User: My minibinder covers a largely helical surface of YjjA, an uncharacterized Escherichia coli protein.

Target: ASWKDALSSAASELGNQNSTTQEGGWSLASLTNLLSSGNQALSADNMNNAAGILQYCAKQKLASVTDAENIKNQVLEKLGLNSEEQKEDTNYLDGIQGLLKTKDGQQLNLDNIGTTPLAEKVKTKACDLVLKQGLNFIS

Starting binder: SEAERARAVARFVRYVRRFRRLVRRYRRLRGLSPEDRRILQQFLANIFAMLIRYMRKILQGIPISPEDDEAIENAMDTFEDLIDDQ

Co-folded model of the target and the binder:
Amino acid sequence: ASWKDALSSAASELGNQNSTTQEGGWSLASLTNLLSSGNQALSADNMNNAAGILQYCAKQKLASVTDAENIKNQVLEKLGLNSEEQKEDTNYLDGIQGLLKTKDGQQLNLDNIGTTPLAEKVKTKACDLVLKQGLNFIS
Amino acid sequence: SEAERARAVARFVRYVRRFRRLVRRYRRLRGLSPEDRRILQQFLANIFAMLIRYMRKILQGIPISPEDDEAIENAMDTFEDLIDDQ
Repeated sequence: ASWKDALSSAASELGNQNSTTQEGGWSLASLTNLLSSGNQALSADNMNNAAGILQYCAKQKLASVTDAENIKNQVLEKLGLNSEEQKEDTNYLDGIQGLLKTKDGQQLNLDNIGTTPLAEKVKTKACDLVLKQGLNFIS
Repeated sequence: SEAERARAVARFVRYVRRFRRLVRRYRRLRGLSPEDRRILQQFLANIFAMLIRYMRKILQGIPISPEDDEAIENAMDTFEDLIDDQ
């Protein structure tokens, strides 16, 4: 059959799933967008926030403390953000508190996801993604 | 091109089939807290929306980029990993 027939059939199959996928808030949509974006979830303009998130992840033990702190320090070094600038940089300070700022301008408070094992796994995945983005940035 | 569109549709068909399998696995889960159910439903809702956007690009003749494919694959991989522990 033509690709048009295949597309129509698949679209119908997809439409049959709609009733299962309802419910949720804006912040959870931001989370799924973050995790689905791979290594491009953060922009270079938000790497100060990413550095703060790495500190949050290390403090919460949601990532290797050694890796998160090392990558954070190298990100801050590449940005030229000295210790005085860090104290005044709102994006960095927000990151320390767990507020992730995505490429699309969305905000996700990692601290609000929850504390169940599933929620902790989601936070760990977010931290791993930020760590990969930091590594890509400094490489 | 017509060949590129046909290949994109083949990928879309595979994505829809995988999505259906993930929905079935989700529906068989038992003992989910209300909070965990909300988290998982949001992931499913996001994947659904991504698949709709993918389909719309095909219909409009907008080329599917490697990033489009990666995003859908990452989203389904992430969801599958989350439910594997449940």

What does that surface offer?

Expert: Target Trp3, Leu7 and Leu14 form a hydrophobic strip against binder helices 1 and 2. Target Leu35, Leu118 and Val122 form another patch under helices 2 and 3, bordered by target Lys121 and Lys125. All structures and binding changes here are computed, not measured.

User: Rate the binder candidate p.Ala6Glu + p.Asn74Asp + p.Thr78Val: helps, hurts, or neutral?

Expert: Neutral, by prediction. The new side chains keep the old partners, target Trp3, Ser36 and Leu35 respectively. The starting design remains the parent, on which the next candidate is built.

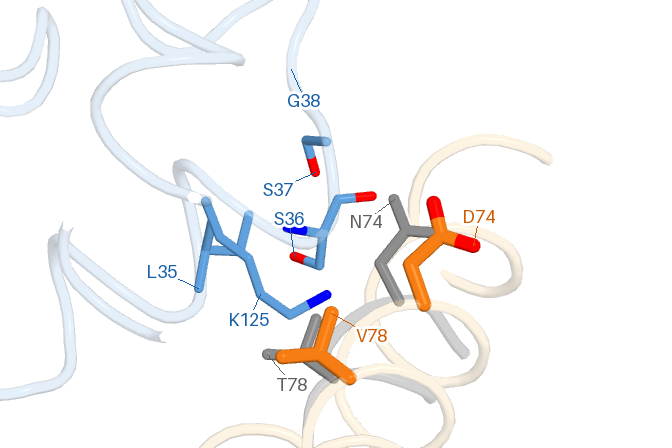
Binder p.Asn74Asp + p.Thr78Val near target Leu35, Ser36 and Lys125, with old side chains gray, new ones orange and target residues blue. Throughout, dashed lines are the polar contacts of just the one model drawn; the description keeps to bonds found in a majority of the models.

User: Would p.Phe48Arg bind less well than the parent?

Expert: No, it is predicted to bind slightly better, and becomes the parent. In helix 2, arginine lies against target Leu14 and Asn18, as phenylalanine does. Its hydrocarbon stem and charged tip may suit this partly polar spot.

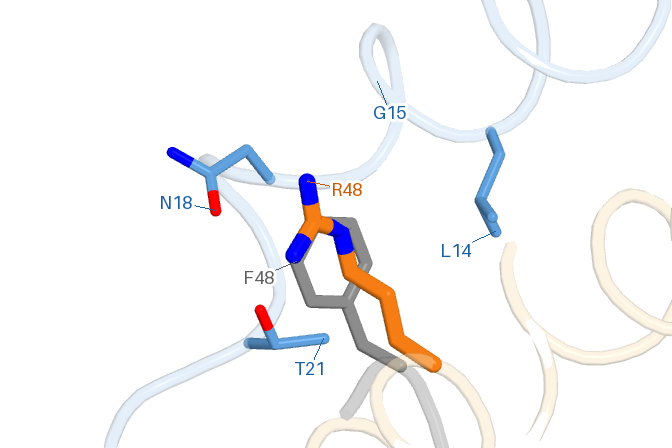
Binder p.Phe48Arg near target Leu14 and Asn18.

User: Does p.Val23Thr + p.Arg27Leu + p.Leu51Tyr still hold on as well?

Expert: Yes, about as well in the model, so the parent stays. Binder positions 23 and 27 in helix 1 lose touch with target Gln17, suggesting those contacts matter little. Tyrosine preserves leucine's contact with target Leu14.

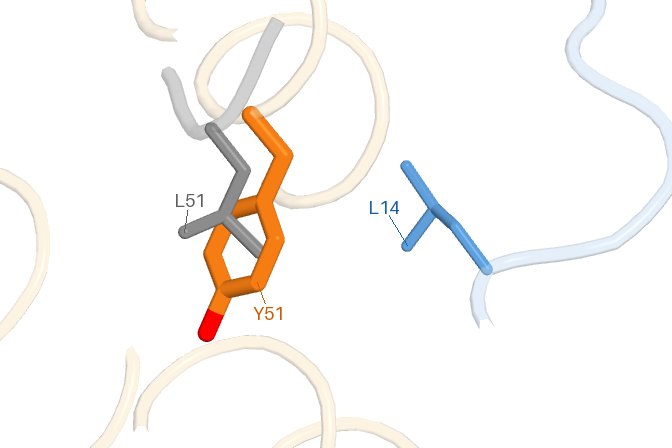
Binder p.Leu51Tyr beside target Leu14.

User: Does p.Leu51Met + p.Met55Ile + p.Glu70Tyr improve binding?

Expert: No, the prediction is roughly neutral, and nothing carries forward. Binder Met51 still meets target Leu14, while Ile55 keeps target Leu7 but loses target Ala11. Binder position 70, previously without a steady partner, only grazes target Ser37 and Gly38.

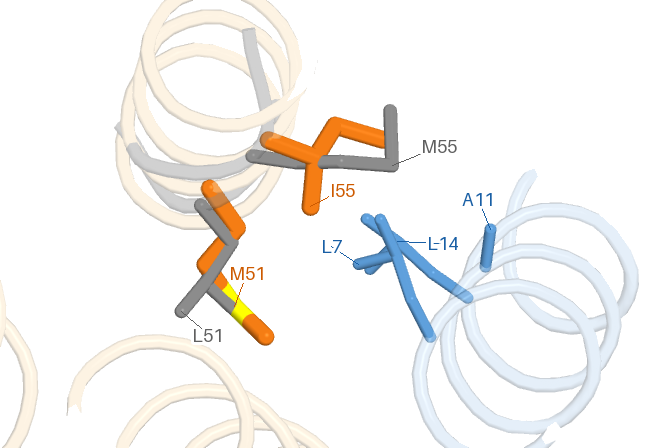
Binder p.Leu51Met + p.Met55Ile near target Leu7, Ala11 and Leu14.

User: Does p.Asn46Ala make the association less stable?

Expert: No, the modelled association becomes more stable, making this the parent. Both side chains rest against target Thr32 from helix 2. Alanine favors helices, but the contacts themselves do not explain the gain.

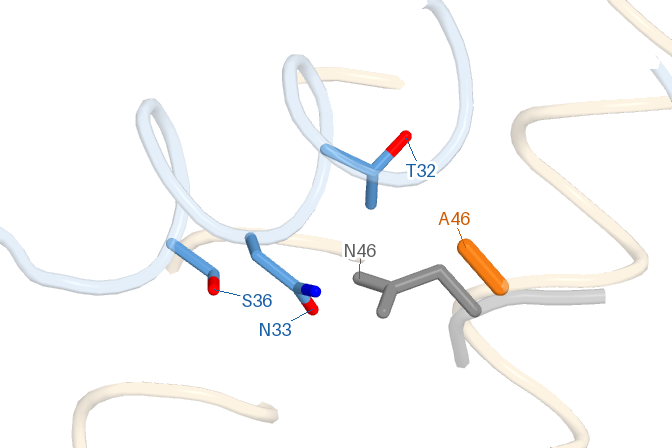
Binder p.Asn46Ala near target Thr32, Asn33 and Ser36.

User: Is it true that p.Thr78Asn would leave binding unaffected?

Expert: Yes, predicted binding is essentially unaffected, and the parent stands. In helix 3, threonine touches target Leu35 and Lys125, whereas asparagine hydrogen-bonds to that lysine. The new bond may just offset the lost packing.

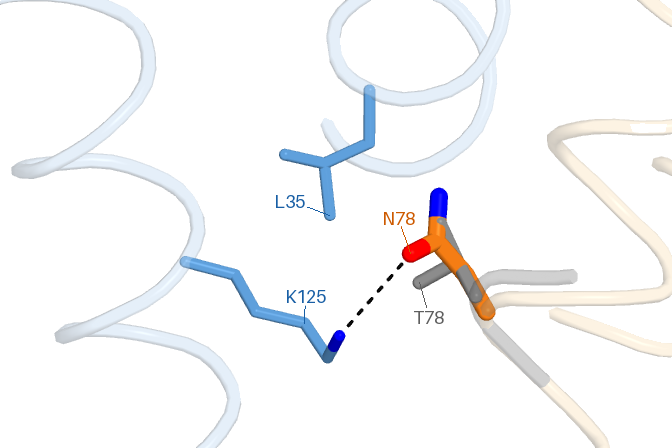
Binder p.Thr78Asn near target Leu35 and Lys125.

User: Rate p.Leu44Ile + p.Ala75Gly: helps, hurts, or neutral?

Expert: It helps slightly in the prediction, and both substitutions carry forward. Binder position 44 loses faint contact with target Thr20 and Thr21, while position 75 goes from brushing target Ser36 to brushing target Leu35. Such marginal contacts offer no clear explanation.

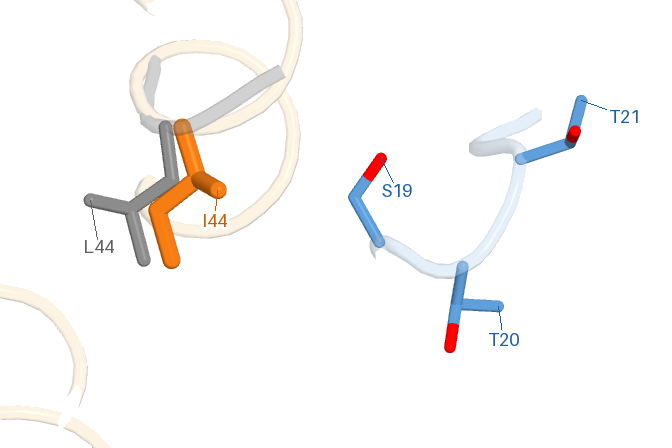
Binder p.Leu44Ile near target Ser19, Thr20 and Thr21.

User: Would p.Met55Ala bind less well than the parent?

Expert: No, it is expected to bind about as well, and is not kept. Shortening this helix 2 side chain gives up target Ala11 and leaves a light touch on target Leu7. The binder shifts and its Phe12 reaches that alanine, perhaps compensating.

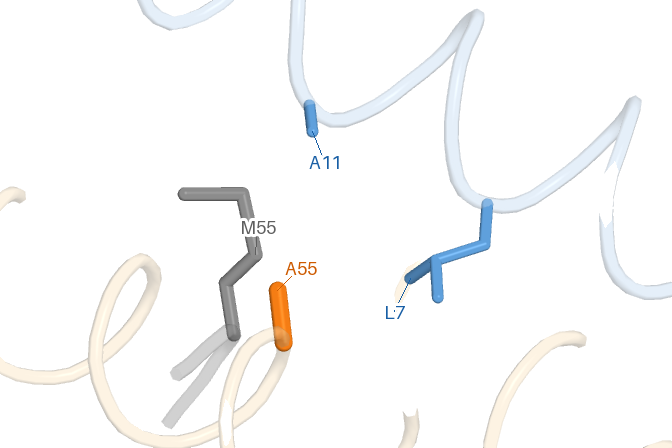
Binder p.Met55Ala near target Leu7 and Ala11.

User: Does the reversal p.Ala46Asn still hold on as well?

Expert: Yes, just as well by prediction, so the parent keeps alanine. Alanine only skims target Leu28, Thr32 and Leu35 here, while asparagine hydrogen-bonds to target Ser36 and the backbone of target Thr32. Alanine's earlier advantage apparently depends on its surroundings.

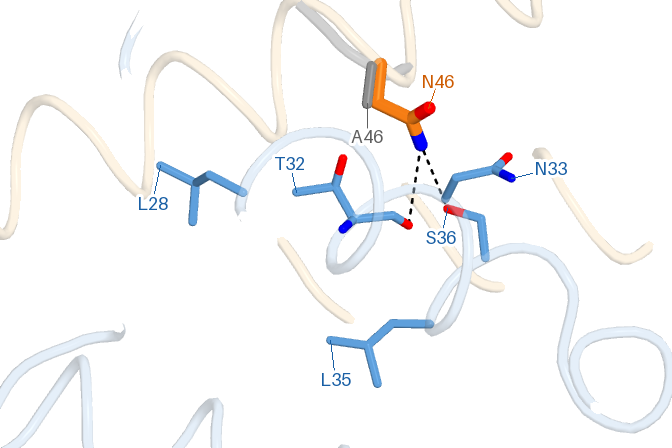
Binder p.Ala46Asn near target Leu28, Thr32, Leu35 and Ser36.

User: Does p.Asp36Gln + p.Arg38Ser + p.Glu67Ser improve binding?

Expert: No, predicted binding is far worse, and the candidate is dropped. In the parent, binder Asp36 hydrogen-bonds to target Thr116 and lies against target Leu118. Binder Arg38 hardly reaches the target, and Glu67 has no steady partner. Losing the aspartate is thus a plausible cause, but no candidate isolates it, and this complex is too uncertain to read new contacts from.

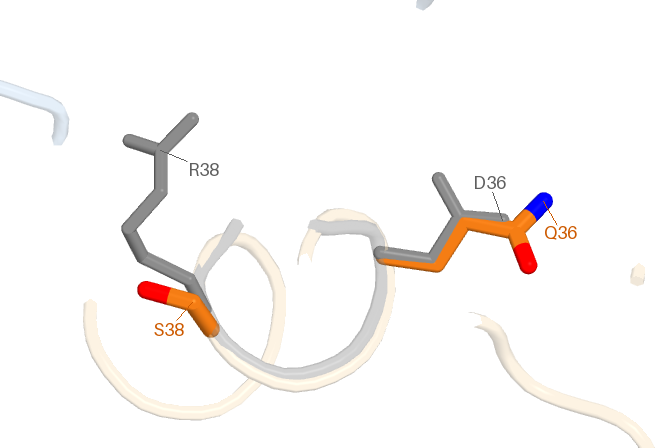
Binder p.Asp36Gln + p.Arg38Ser, with the old binder overlaid on the new pose and no target residue close enough to draw.

User: Does p.Met55Ala + p.Ala71Ser make the association less stable?

Expert: No, computed stability is about the same, and the parent is unchanged. Target Ala11 again passes from binder position 55 to binder Phe12. In helix 3, serine touches target Ser36 just as alanine does.

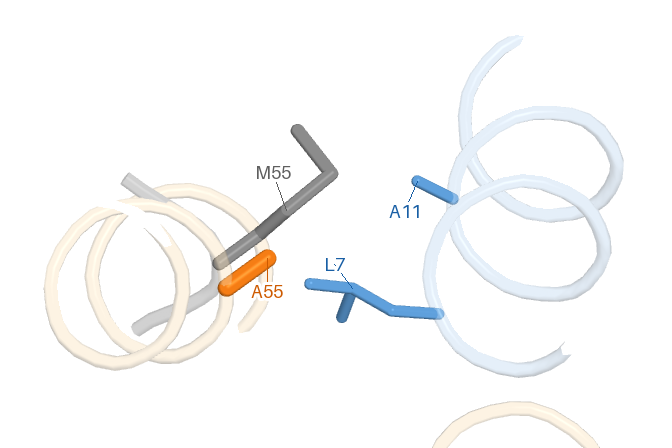
Binder p.Met55Ala beside target Leu7 and Ala11.

User: Is it true that p.Leu51Phe would leave binding unaffected?

Expert: No, predicted binding drops, so leucine stays. Either side chain meets target Leu14, but with the ring present, binder Phe12 loses that residue and binder Val16 loses target Ala10. Neighboring packing may be disturbed. Size alone is a doubtful explanation, since tyrosine is tolerated here alongside other substitutions.

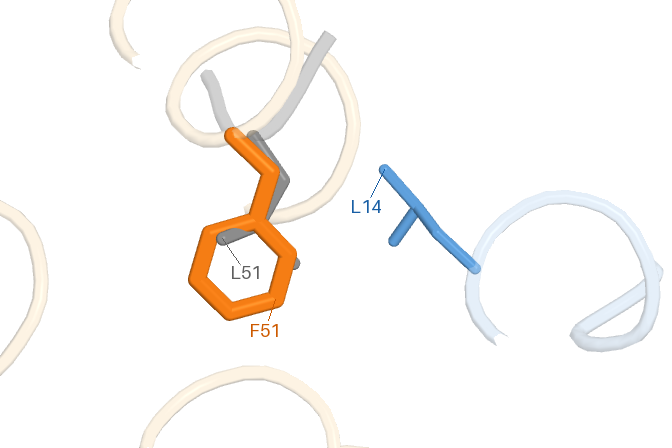
Binder p.Leu51Phe beside target Leu14.

User: Rate p.Ala6Glu + p.Gln42Ala + p.Thr78Asn: helps, hurts, or neutral?

Expert: It helps in the model, and becomes the parent. Binder Glu6 leans on target Trp3, which alanine only grazes. Binder position 42 trades target Gln22 and Trp26 for target Leu28, and binder Asn78 gives up target Leu35 while hydrogen-bonding to target Lys125. Binder Ile39 and Phe43 also gain contacts, so a smaller residue 42 may let helix 2 settle, though the credit belongs to the set.

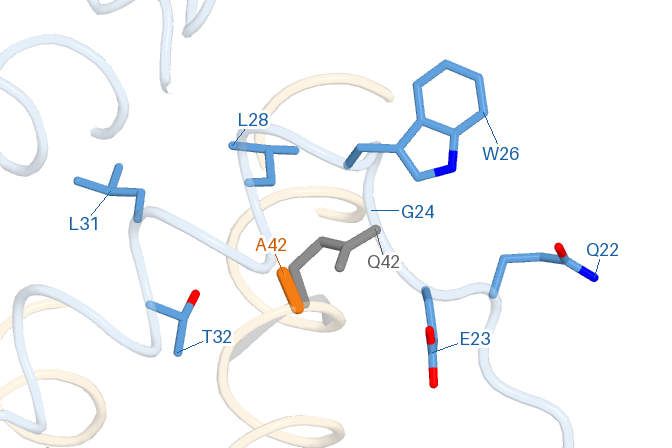
Binder p.Gln42Ala near target Gln22, Trp26 and Leu28.

User: Would p.Ala46Asn + p.Met55Ala + p.Ala71Ser bind less well than the parent?

Expert: No, it is predicted to bind better, and all three carry forward. Binder Asn46 keeps target Thr32 and adds a hydrogen bond to target Ser36, which binder position 71 now only brushes. Binder Phe12 again takes over target Ala11 from position 55. These substitutions are neutral on the previous parent, so the gain may depend on combining them or on the new background.

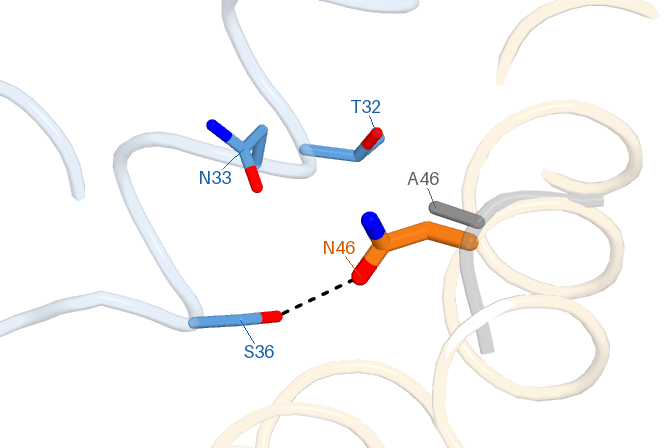
Binder p.Ala46Asn near target Thr32, Asn33 and Ser36.

User: Does p.Asn78Ala still hold on as well?

Expert: No, it is predicted to hold on less well, so asparagine stays. Alanine loses the hydrogen bond to target Lys125 and scarcely reaches it. Threonine and valine can instead lean on target Leu35, so alanine may suffer from offering neither interaction.

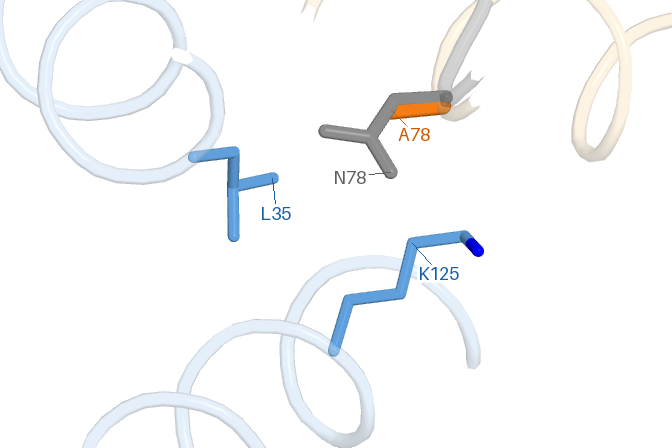
Binder p.Asn78Ala near target Leu35 and Lys125.

User: Which design is best overall?

Expert: The current parent, with a confidently modelled interface and far better predicted binding than the start. It carries p.Ala6Glu + p.Gln42Ala + p.Leu44Ile + p.Phe48Arg + p.Met55Ala + p.Ala71Ser + p.Ala75Gly + p.Thr78Asn.

Final binder: SEAERERAVARFVRYVRRFRRLVRRYRRLRGLSPEDRRILQAFIANIRAMLIRYARKILQGIPISPEDDESIENGMDNFEDLIDDQ

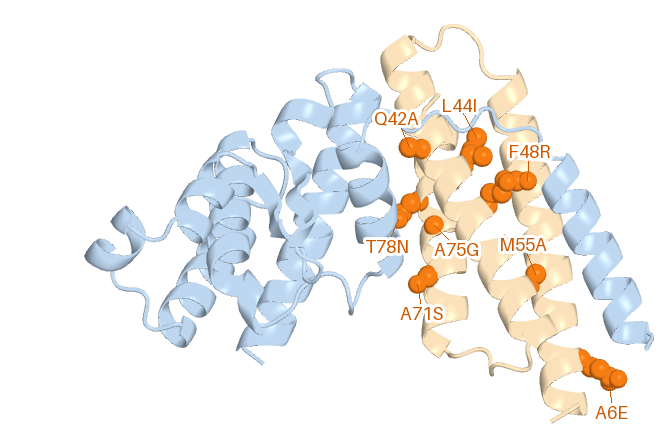
The final complex, with the target pale blue, the binder pale orange and side chains that differ from the start as orange spheres.

User: What does this target want from a binder?

Expert: The predictions favor hydrophobic cover for both patches. Binder Val9, Phe12, Val16, Phe19, Leu51, Ile58 and Leu59 follow the strip from target Trp3 to Leu14. Binder Ile39, Leu40, Phe43 and Leu82 cover target Leu28, Leu35, Leu118 and Val122.

Around these, they favor matched polar partners: acidic binder Asp81 and Asp85 at the target lysines, binder Arg20 at target Glu13, and hydrogen bonds from binder Asp36 and Asn78 to target Thr116 and Lys125 respectively. On the binder, arginine is slightly preferred at 48, while Ala42, Asn46 and Ala55 are favored only within combinations. The predictions argue against phenylalanine at 51, alanine at 78, and replacing Asp36 together with Arg38 and Glu67.